# A nanobody against a bacterial nitrogenase-associated protein

A leucine on one of the target's helices, flanked by acidic residues, meets all three CDR loops of the starting nanobody. The target is a bacterial nitrogenase-associated protein, possibly a single domain of it. Every structure and binding outcome here is computed, not measured.

Target sequence: MEVIIYVKPECKNNKKQVEMLQSKNHSVTEKNIFEEEWTKEKLRPFFQNQPLEKWHNPYAPRVKSGEISPKNWDEDQVLAEMIQDNYLIRRPLLQAGDRQDCGFDSDLALELMASADVDEVLVCHQAGKVCD

Starting nanobody: QVQLQESGGGLVQAGGSLRLSCTYSGQISSIRLLGWFRQAPGKERETVATIIVSSGRIQYADAVKGRFTISRDNAKDTVYLEMNSLKPEDTAVYYCASLIIIEAGLLEQNWGQGTQVTVSS

Backbone model:
Amino acid sequence: MEVIIYVKPECKNNKKQVEMLQSKNHSVTEKNIFEEEWTKEKLRPFFQNQPLEKWHNPYAPRVKSGEISPKNWDEDQVLAEMIQDNYLIRRPLLQAGDRQDCGFDSDLALELMASADVDEVLVCHQAGKVCD
Amino acid sequence: QVQLQESGGGLVQAGGSLRLSCTYSGQISSIRLLGWFRQAPGKERETVATIIVSSGRIQYADAVKGRFTISRDNAKDTVYLEMNSLKPEDTAVYYCASLIIIEAGLLEQNWGQGTQVTVSS
């Protein structure tokens, strides 16, 4: 199946996620999340199946430093801040056909990974670290 | 980690029924998907049926829709595959599998040992 995935370049976890999808024989198109011209309308469909507290990236530099605290933001504010600071967008963003979701533990990711892969155990390295 | 143990396979005539069971243990709270897969001789392993743990969403392969039913018993940490109207084409080793989440939003797939189902014509 054709899958579009929005990732941070050089993020090891995002690279492993792409490799996992390719191992299930999906045709994966990677897009750089920092090079997209985001709008609220373009972002919102990726998050609508997720509770609001899961929309932002908790590892974004400004969140980790305590400069901002997204937990009190409403939907409009979360999306506006993501447009201004793409590090706040929870990764990966996924699109397959008419479906969009965020996170590699999303229903869409799980369905894509449930495709049969007869010759591979999908083992993630324990040394992987979370990207900013 | 998650351990998976299948049971209930066997020999059955076409049109017959079997119920497969898979008991799971270990880091059960990390399980995001449970499912049944099968591999016939000389063929690639294929998805049969899956349940997404958080939503309860169930998916079936087209070849088994209307004949197979996947279900879960949380009290027994067990997932079932009820197989009805079995055909010779359903002959395969059936595997229970889970997708678990590990740190950093990555998935790990775990397999049981498999149980043989043979459908004679």

That leucine is the target's L110. Numbering runs sequentially along each chain, without an antibody numbering scheme, and substituted positions always belong to the binder.

## The CDR3 tip

The first trial combines I102->V, A104->N and L106->E. I102 packs against the target's C124, the A104 backbone hydrogen-bonds to its N13, and L106 lies across its K16, Q17, M20 and C124. The prediction places the variant far below the starting design, with no reliable pose. Burying a charge in place of L106 may be costly, but the three effects cannot be separated.

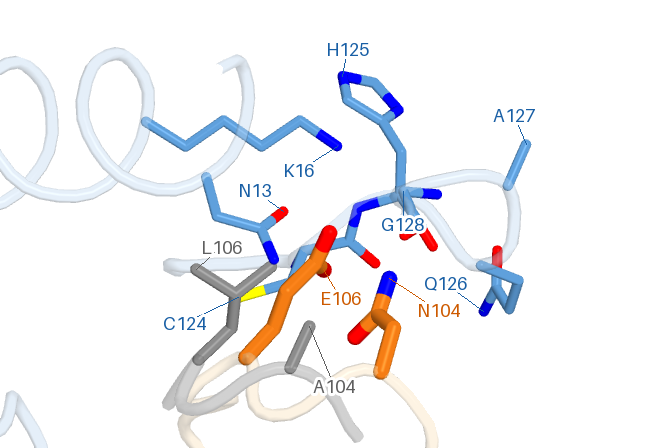
L106->E and A104->N overlaid on the earlier pose near target N13, K16 and C124, with old side chains gray, new ones orange and target residues blue. Only one of the repeated predictions is pictured each time, with dashes for its possible hydrogen bonds; the text goes by what most predictions agree on, which may be fewer bonds.

## CDR2, CDR1 and the acidic helix

G56->A adds a methyl group at a CDR2 position with no steady target contact. The computed verdict is an equivalent binder. Alanine makes no lasting contact either, and the starting design stays.

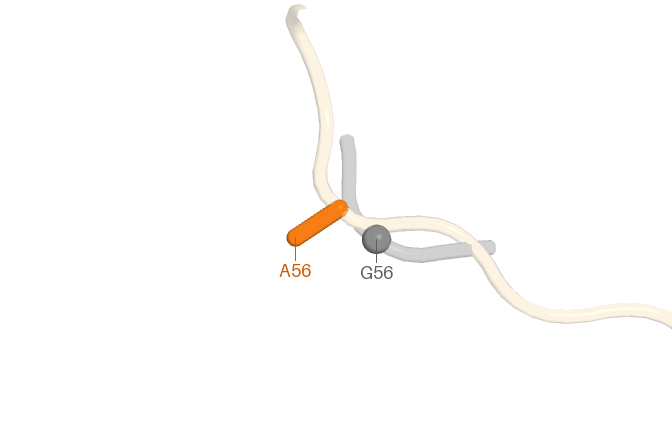
G56->A, with no target residue close enough to draw.

I52->R replaces a CDR2 isoleucine that rests on the target's D107, L110 and E111. It is a large predicted setback, and no dependable pose emerges. Although two of those neighbors are acidic, the spot probably suits a compact nonpolar group better than a long, charged one.

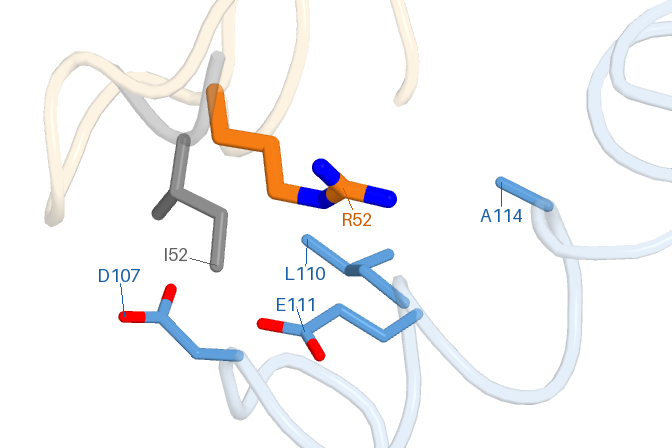
I52->R beside target D107, L110, E111 and A114.

R32->W changes a CDR1 arginine that packs against target L110. Carrying it, the nanobody is expected to bind far more weakly than the best design so far. The model cannot place it with confidence, perhaps because a rigid indole fits poorly where a flexible chain lay.

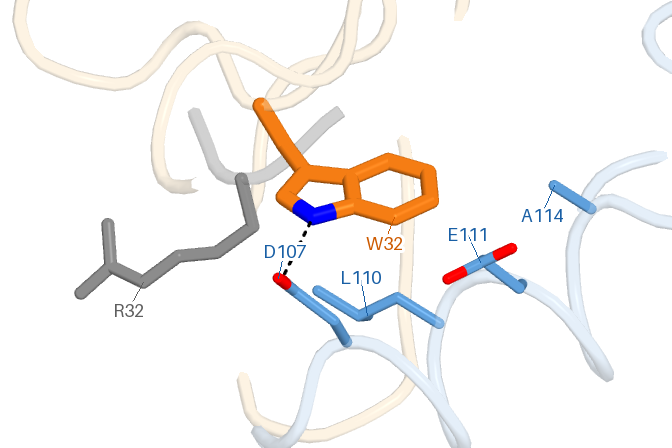
R32->W near target D107, L110, E111 and A114.

R32->Y puts a smaller aromatic ring at the same contact with L110. Modelling places it far below the best design so far, again without a reliable pose. Both rings give up flexibility and positive charge, either of which may matter beside this acidic helix.

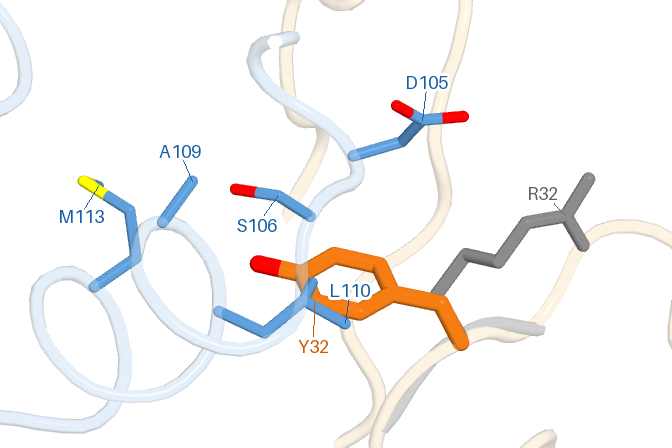
R32->Y overlaid on the earlier pose near target D105, L110 and M113.

## The flanks of CDR3 and the edge of CDR2

I101->D alters a CDR3 residue that leans on the target's D105. The predicted verdict is an impaired binder. Aspartate finds no steady partner, and the binder's A104 loses its backbone hydrogen bond to target N13. Repulsion between the two aspartates is a plausible cause.

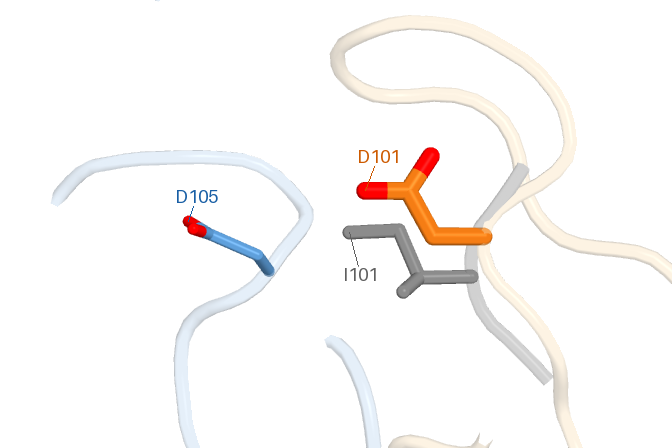
I101->D beside target D105.

The next trial joins G56->A, L107->Y and Q109->F. G56 has no steady contact, L107 sits against the target's F104, L110 and M113, and Q109 hydrogen-bonds to its K24. Together they are a predicted improvement, and all three are carried forward.

The pose shifts. Y107 packs on target M20, F104 and L110 and hydrogen-bonds to the F104 backbone, while F109 covers target K24, M113 and A114. A56 only grazes target C124 and Q126. Since G56->A was neutral alone, the two rings probably help by covering nonpolar surface, though neither is tested separately.

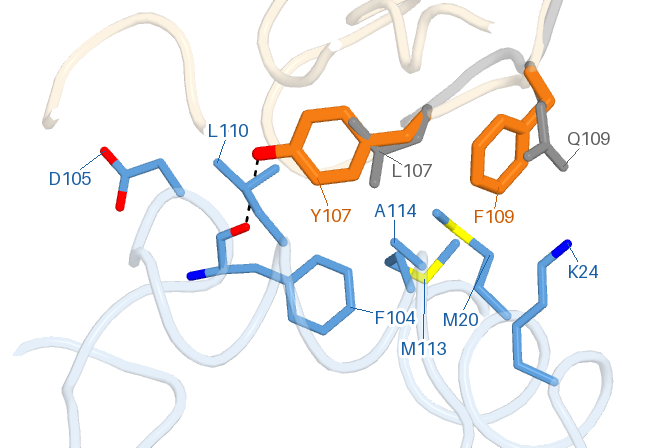
L107->Y and Q109->F among target M20, K24, F104, L110, M113 and A114, with the old binder overlaid on the new pose.

I58->F enlarges a CDR2 residue that now touches the target's H125. With it, the nanobody is predicted to bind far more weakly than the best design so far. F58 holds no steady contact and the pose moves, separating binder Q59 from target L122 and bringing binder E44 near the like-charged target D117. The ring may be too bulky to preserve the fit.

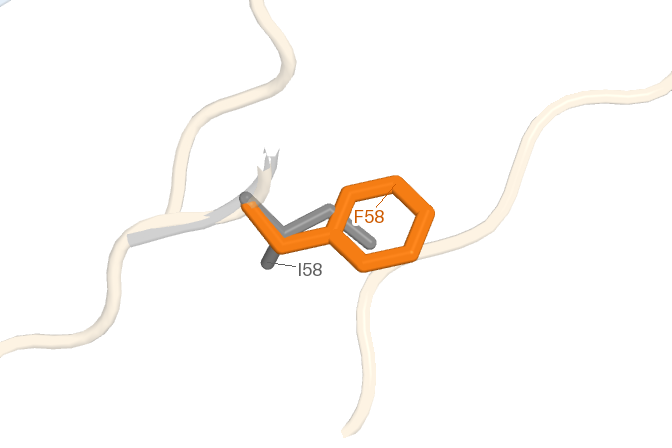
I58->F with the old binder overlaid on the new pose and no target residue close enough to draw.

I101->Q changes an isoleucine that has no steady target contact in the current pose. The computation places it above the best design so far, and it is kept. Glutamine makes no steady contact either, but binder L99 gains packing on target L110 and binder Y107 on target M113, while binder L106 leaves target M20. The benefit seems indirect: an uncharged polar group may let the loop settle without the repulsion suspected for aspartate.

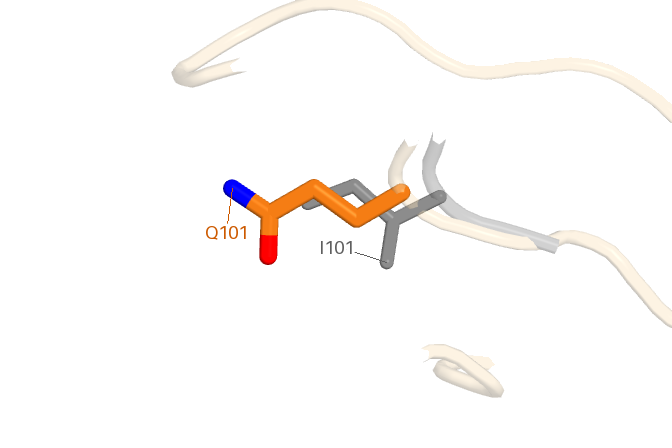
I101->Q, with no target residue close enough to draw.

S30->T, I58->F and A104->E come together. S30 in CDR1 and I58 lack steady contacts in this design, and A104 just brushes target N13. The computed verdict is a severely impaired binder. T30 stays unengaged, F58 reaches target G128, and E104 packs against and hydrogen-bonds to target Y59. However, binder L99, Y107 and F109 lose their respective contacts with target L110, M113 and A114. Given its earlier result, I58->F is the likeliest cause.

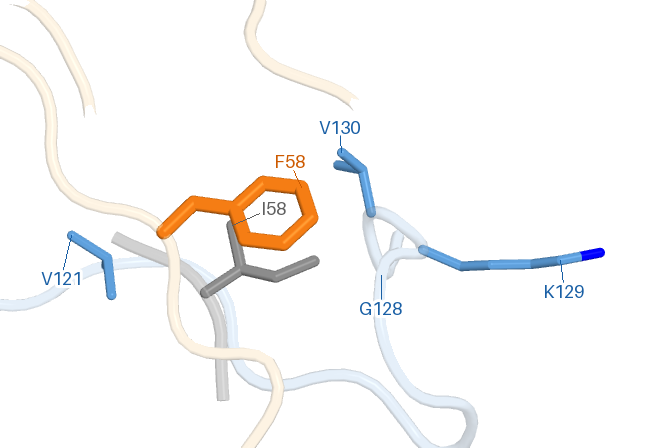
I58->F near target V121, G128, K129 and V130.

## Around the target's L110 and M113

I52->V trims a carbon from the side chain lying on target D107, L110 and E111. It is predicted to be neutral for binding and is not adopted here. Valine gives up D107 but keeps L110 and E111, so a small branched group appears sufficient.

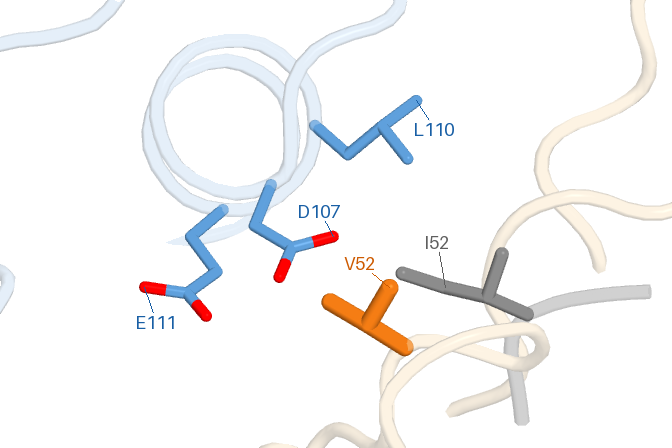
I52->V against target D107, L110 and E111.

F109->P removes the ring that covers target M113 and A114. The resulting nanobody is expected to be a far weaker binder than the best design so far. The pose shifts, P109 meets target V118 instead, and binder L99 and Y107 lose L110 and M113, respectively. Proline probably both uncovers the nonpolar patch and constrains the CDR3 backbone.

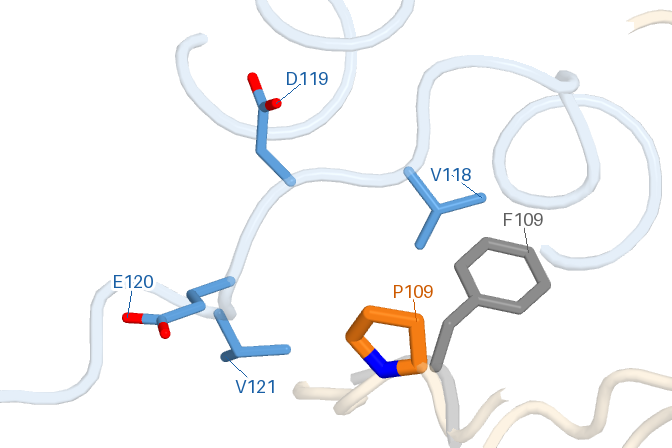
F109->P near target V118, D119, E120 and V121, with the old binder overlaid on the new pose.

Another trial combines S30->T, I52->V and A104->E. S30 has no steady contact, I52 rests on target D107, L110 and E111, and A104 lightly touches target N13. The prediction puts this variant above the best design so far, and all three substitutions are kept.

T30 remains free, V52 holds L110 and E111, and E104 hydrogen-bonds to target Y59. That bond is an attractive explanation, although A104->E is never tested alone. The result also strengthens the case against I58->F, which earlier accompanied the same S30->T and A104->E.

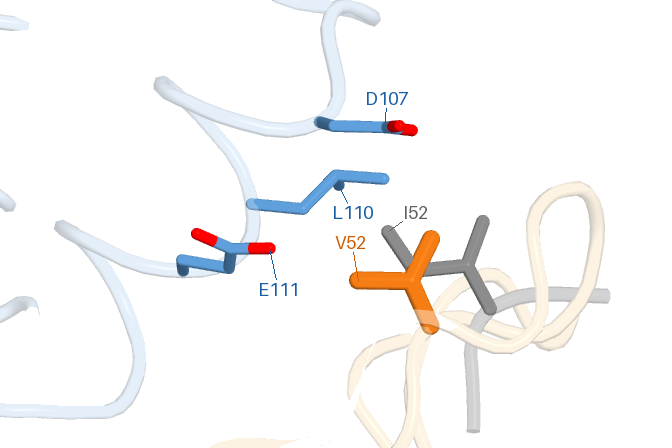
I52->V beside target D107, L110 and E111.

## Across the CDR loops

S55->P, L106->N and Y107->H are made together. S55 hydrogen-bonds to target D107, and L106 packs against target N13 and K16. Y107 contacts target M20, F104, L110 and M113 and bonds to the F104 backbone. The predicted verdict is a badly impaired binder, with no trustworthy pose. Losing a hydroxyl and two large packing groups could explain this, but no single substitution can be blamed.

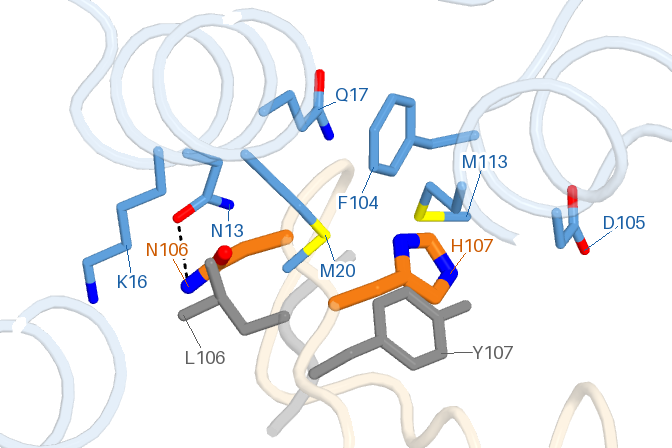
Y107->H and L106->N near target N13, K16, M20, F104 and M113.

I58->V shortens a residue now in slight contact with target L122. The modelled effect on binding is neutral, so isoleucine stays. Valine packs on target C124, suggesting that this edge accepts a smaller branched residue more readily than a ring.

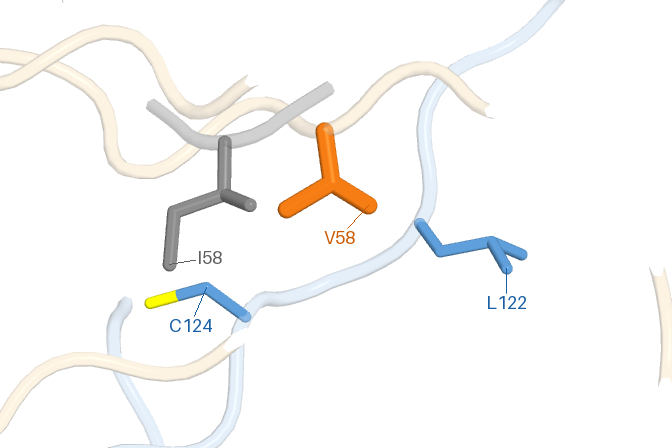
I58->V near target L122 and C124.

L106->I reshapes the side chain on target N13 and K16. Carrying it, the nanobody is expected to bind about as well as the best design so far, and leucine is retained. Isoleucine keeps both contacts, presumably because its size and character are similar. Binder E104 loses its hydrogen bond to target Y59, a caution against giving that bond too much credit.

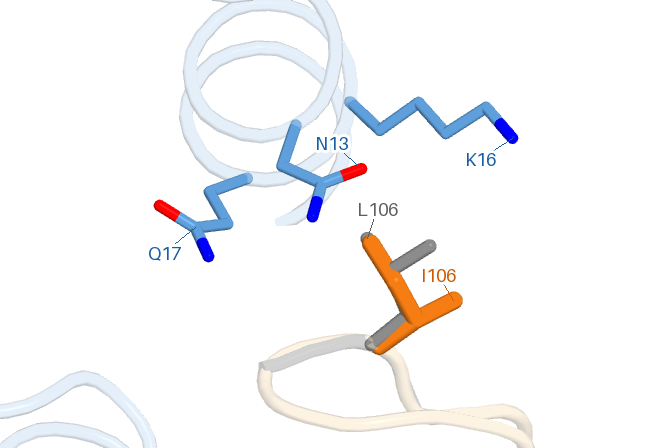
L106->I beside target N13, K16 and Q17.

L33->G, L106->Q and F109->L change three nonpolar residues. L33 in CDR1 touches target L110 and A114, L106 touches target N13 and K16, and F109 touches target M20, M113 and A114. The computation places the variant far below the best design so far and yields no reliable pose. The combined loss of nonpolar packing is a likely reason.

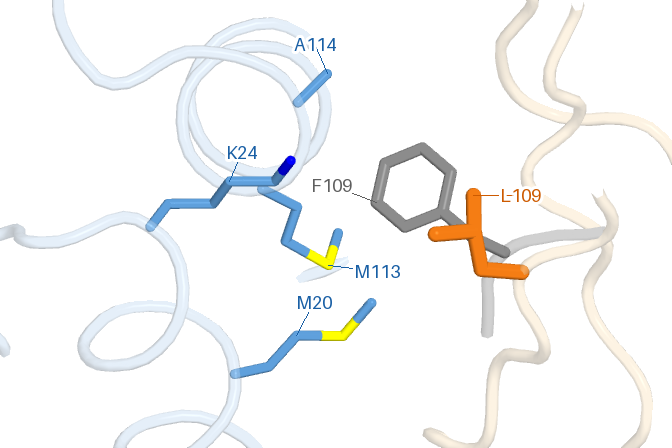
F109->L overlaid on the earlier pose near target M20, K24, M113 and A114.

R32->Y, S55->K and F109->D replace residues that respectively pack on target L110, hydrogen-bond to target D107, and cover target M20, M113 and A114. The computed verdict is a greatly impaired binder that cannot be placed confidently. R32->Y was already damaging alone, and a carboxylate on the methionine patch probably adds to the cost.

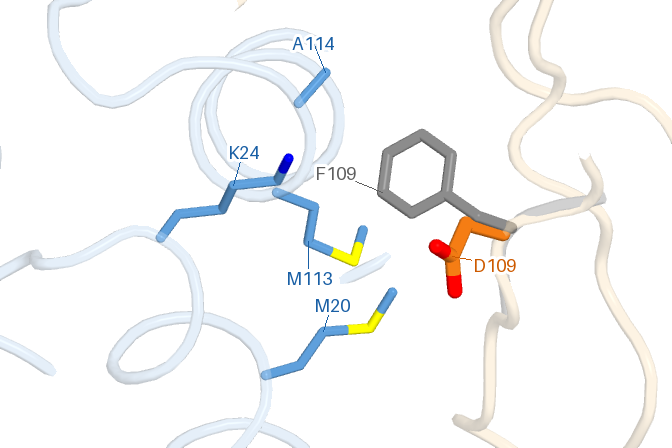
F109->D overlaid on the earlier pose near target M20, K24, M113 and A114.

## What the target wants

The best design overall carries S30->T, I52->V, G56->A, I101->Q, A104->E, L107->Y and Q109->F. It is predicted to bind far better than the starting nanobody, with a confidently modelled interface.

Final nanobody: QVQLQESGGGLVQAGGSLRLSCTYSGQISTIRLLGWFRQAPGKERETVATIVVSSARIQYADAVKGRFTISRDNAKDTVYLEMNSLKPEDTAVYYCASLIQIEEGLYEFNWGQGTQVTVSS

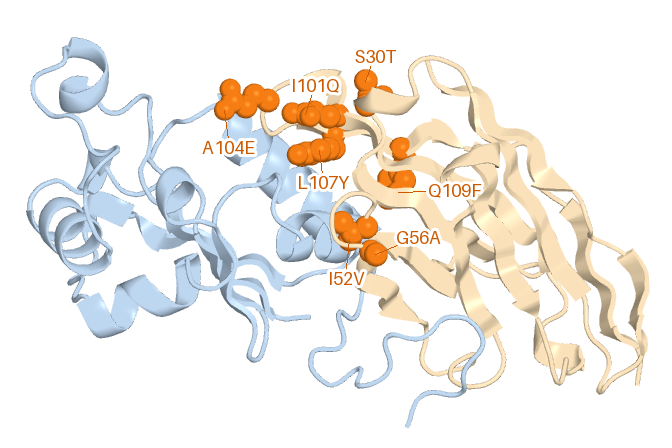
The final complex, with the target pale blue, the binder pale orange and side chains that differ from the start as orange spheres.

The predictions favor broad nonpolar coverage of the target's M20, F104, L110, M113 and A114. The binder supplies it through aromatic Y107 and F109, aliphatic L33 and L99, and a compact isoleucine or valine at 52. Arginine is preferred to a ring at 32, and leucine or isoleucine suits 106.

Polar partners surround this core in the model. Binder S55 hydrogen-bonds to target D107, binder R57 and Q59 engage target E111, and binder E104 reaches target Y59, though none of these bonds is tested in isolation. At binder position 101, uncharged glutamine is favored.

The predictions argue against arginine at binder position 52, aromatics at 32, phenylalanine at 58, aspartate at 101 and proline at 109. Less certainly, because they appear only in combinations, they also disfavor polar replacements at 106 and an acid at 109.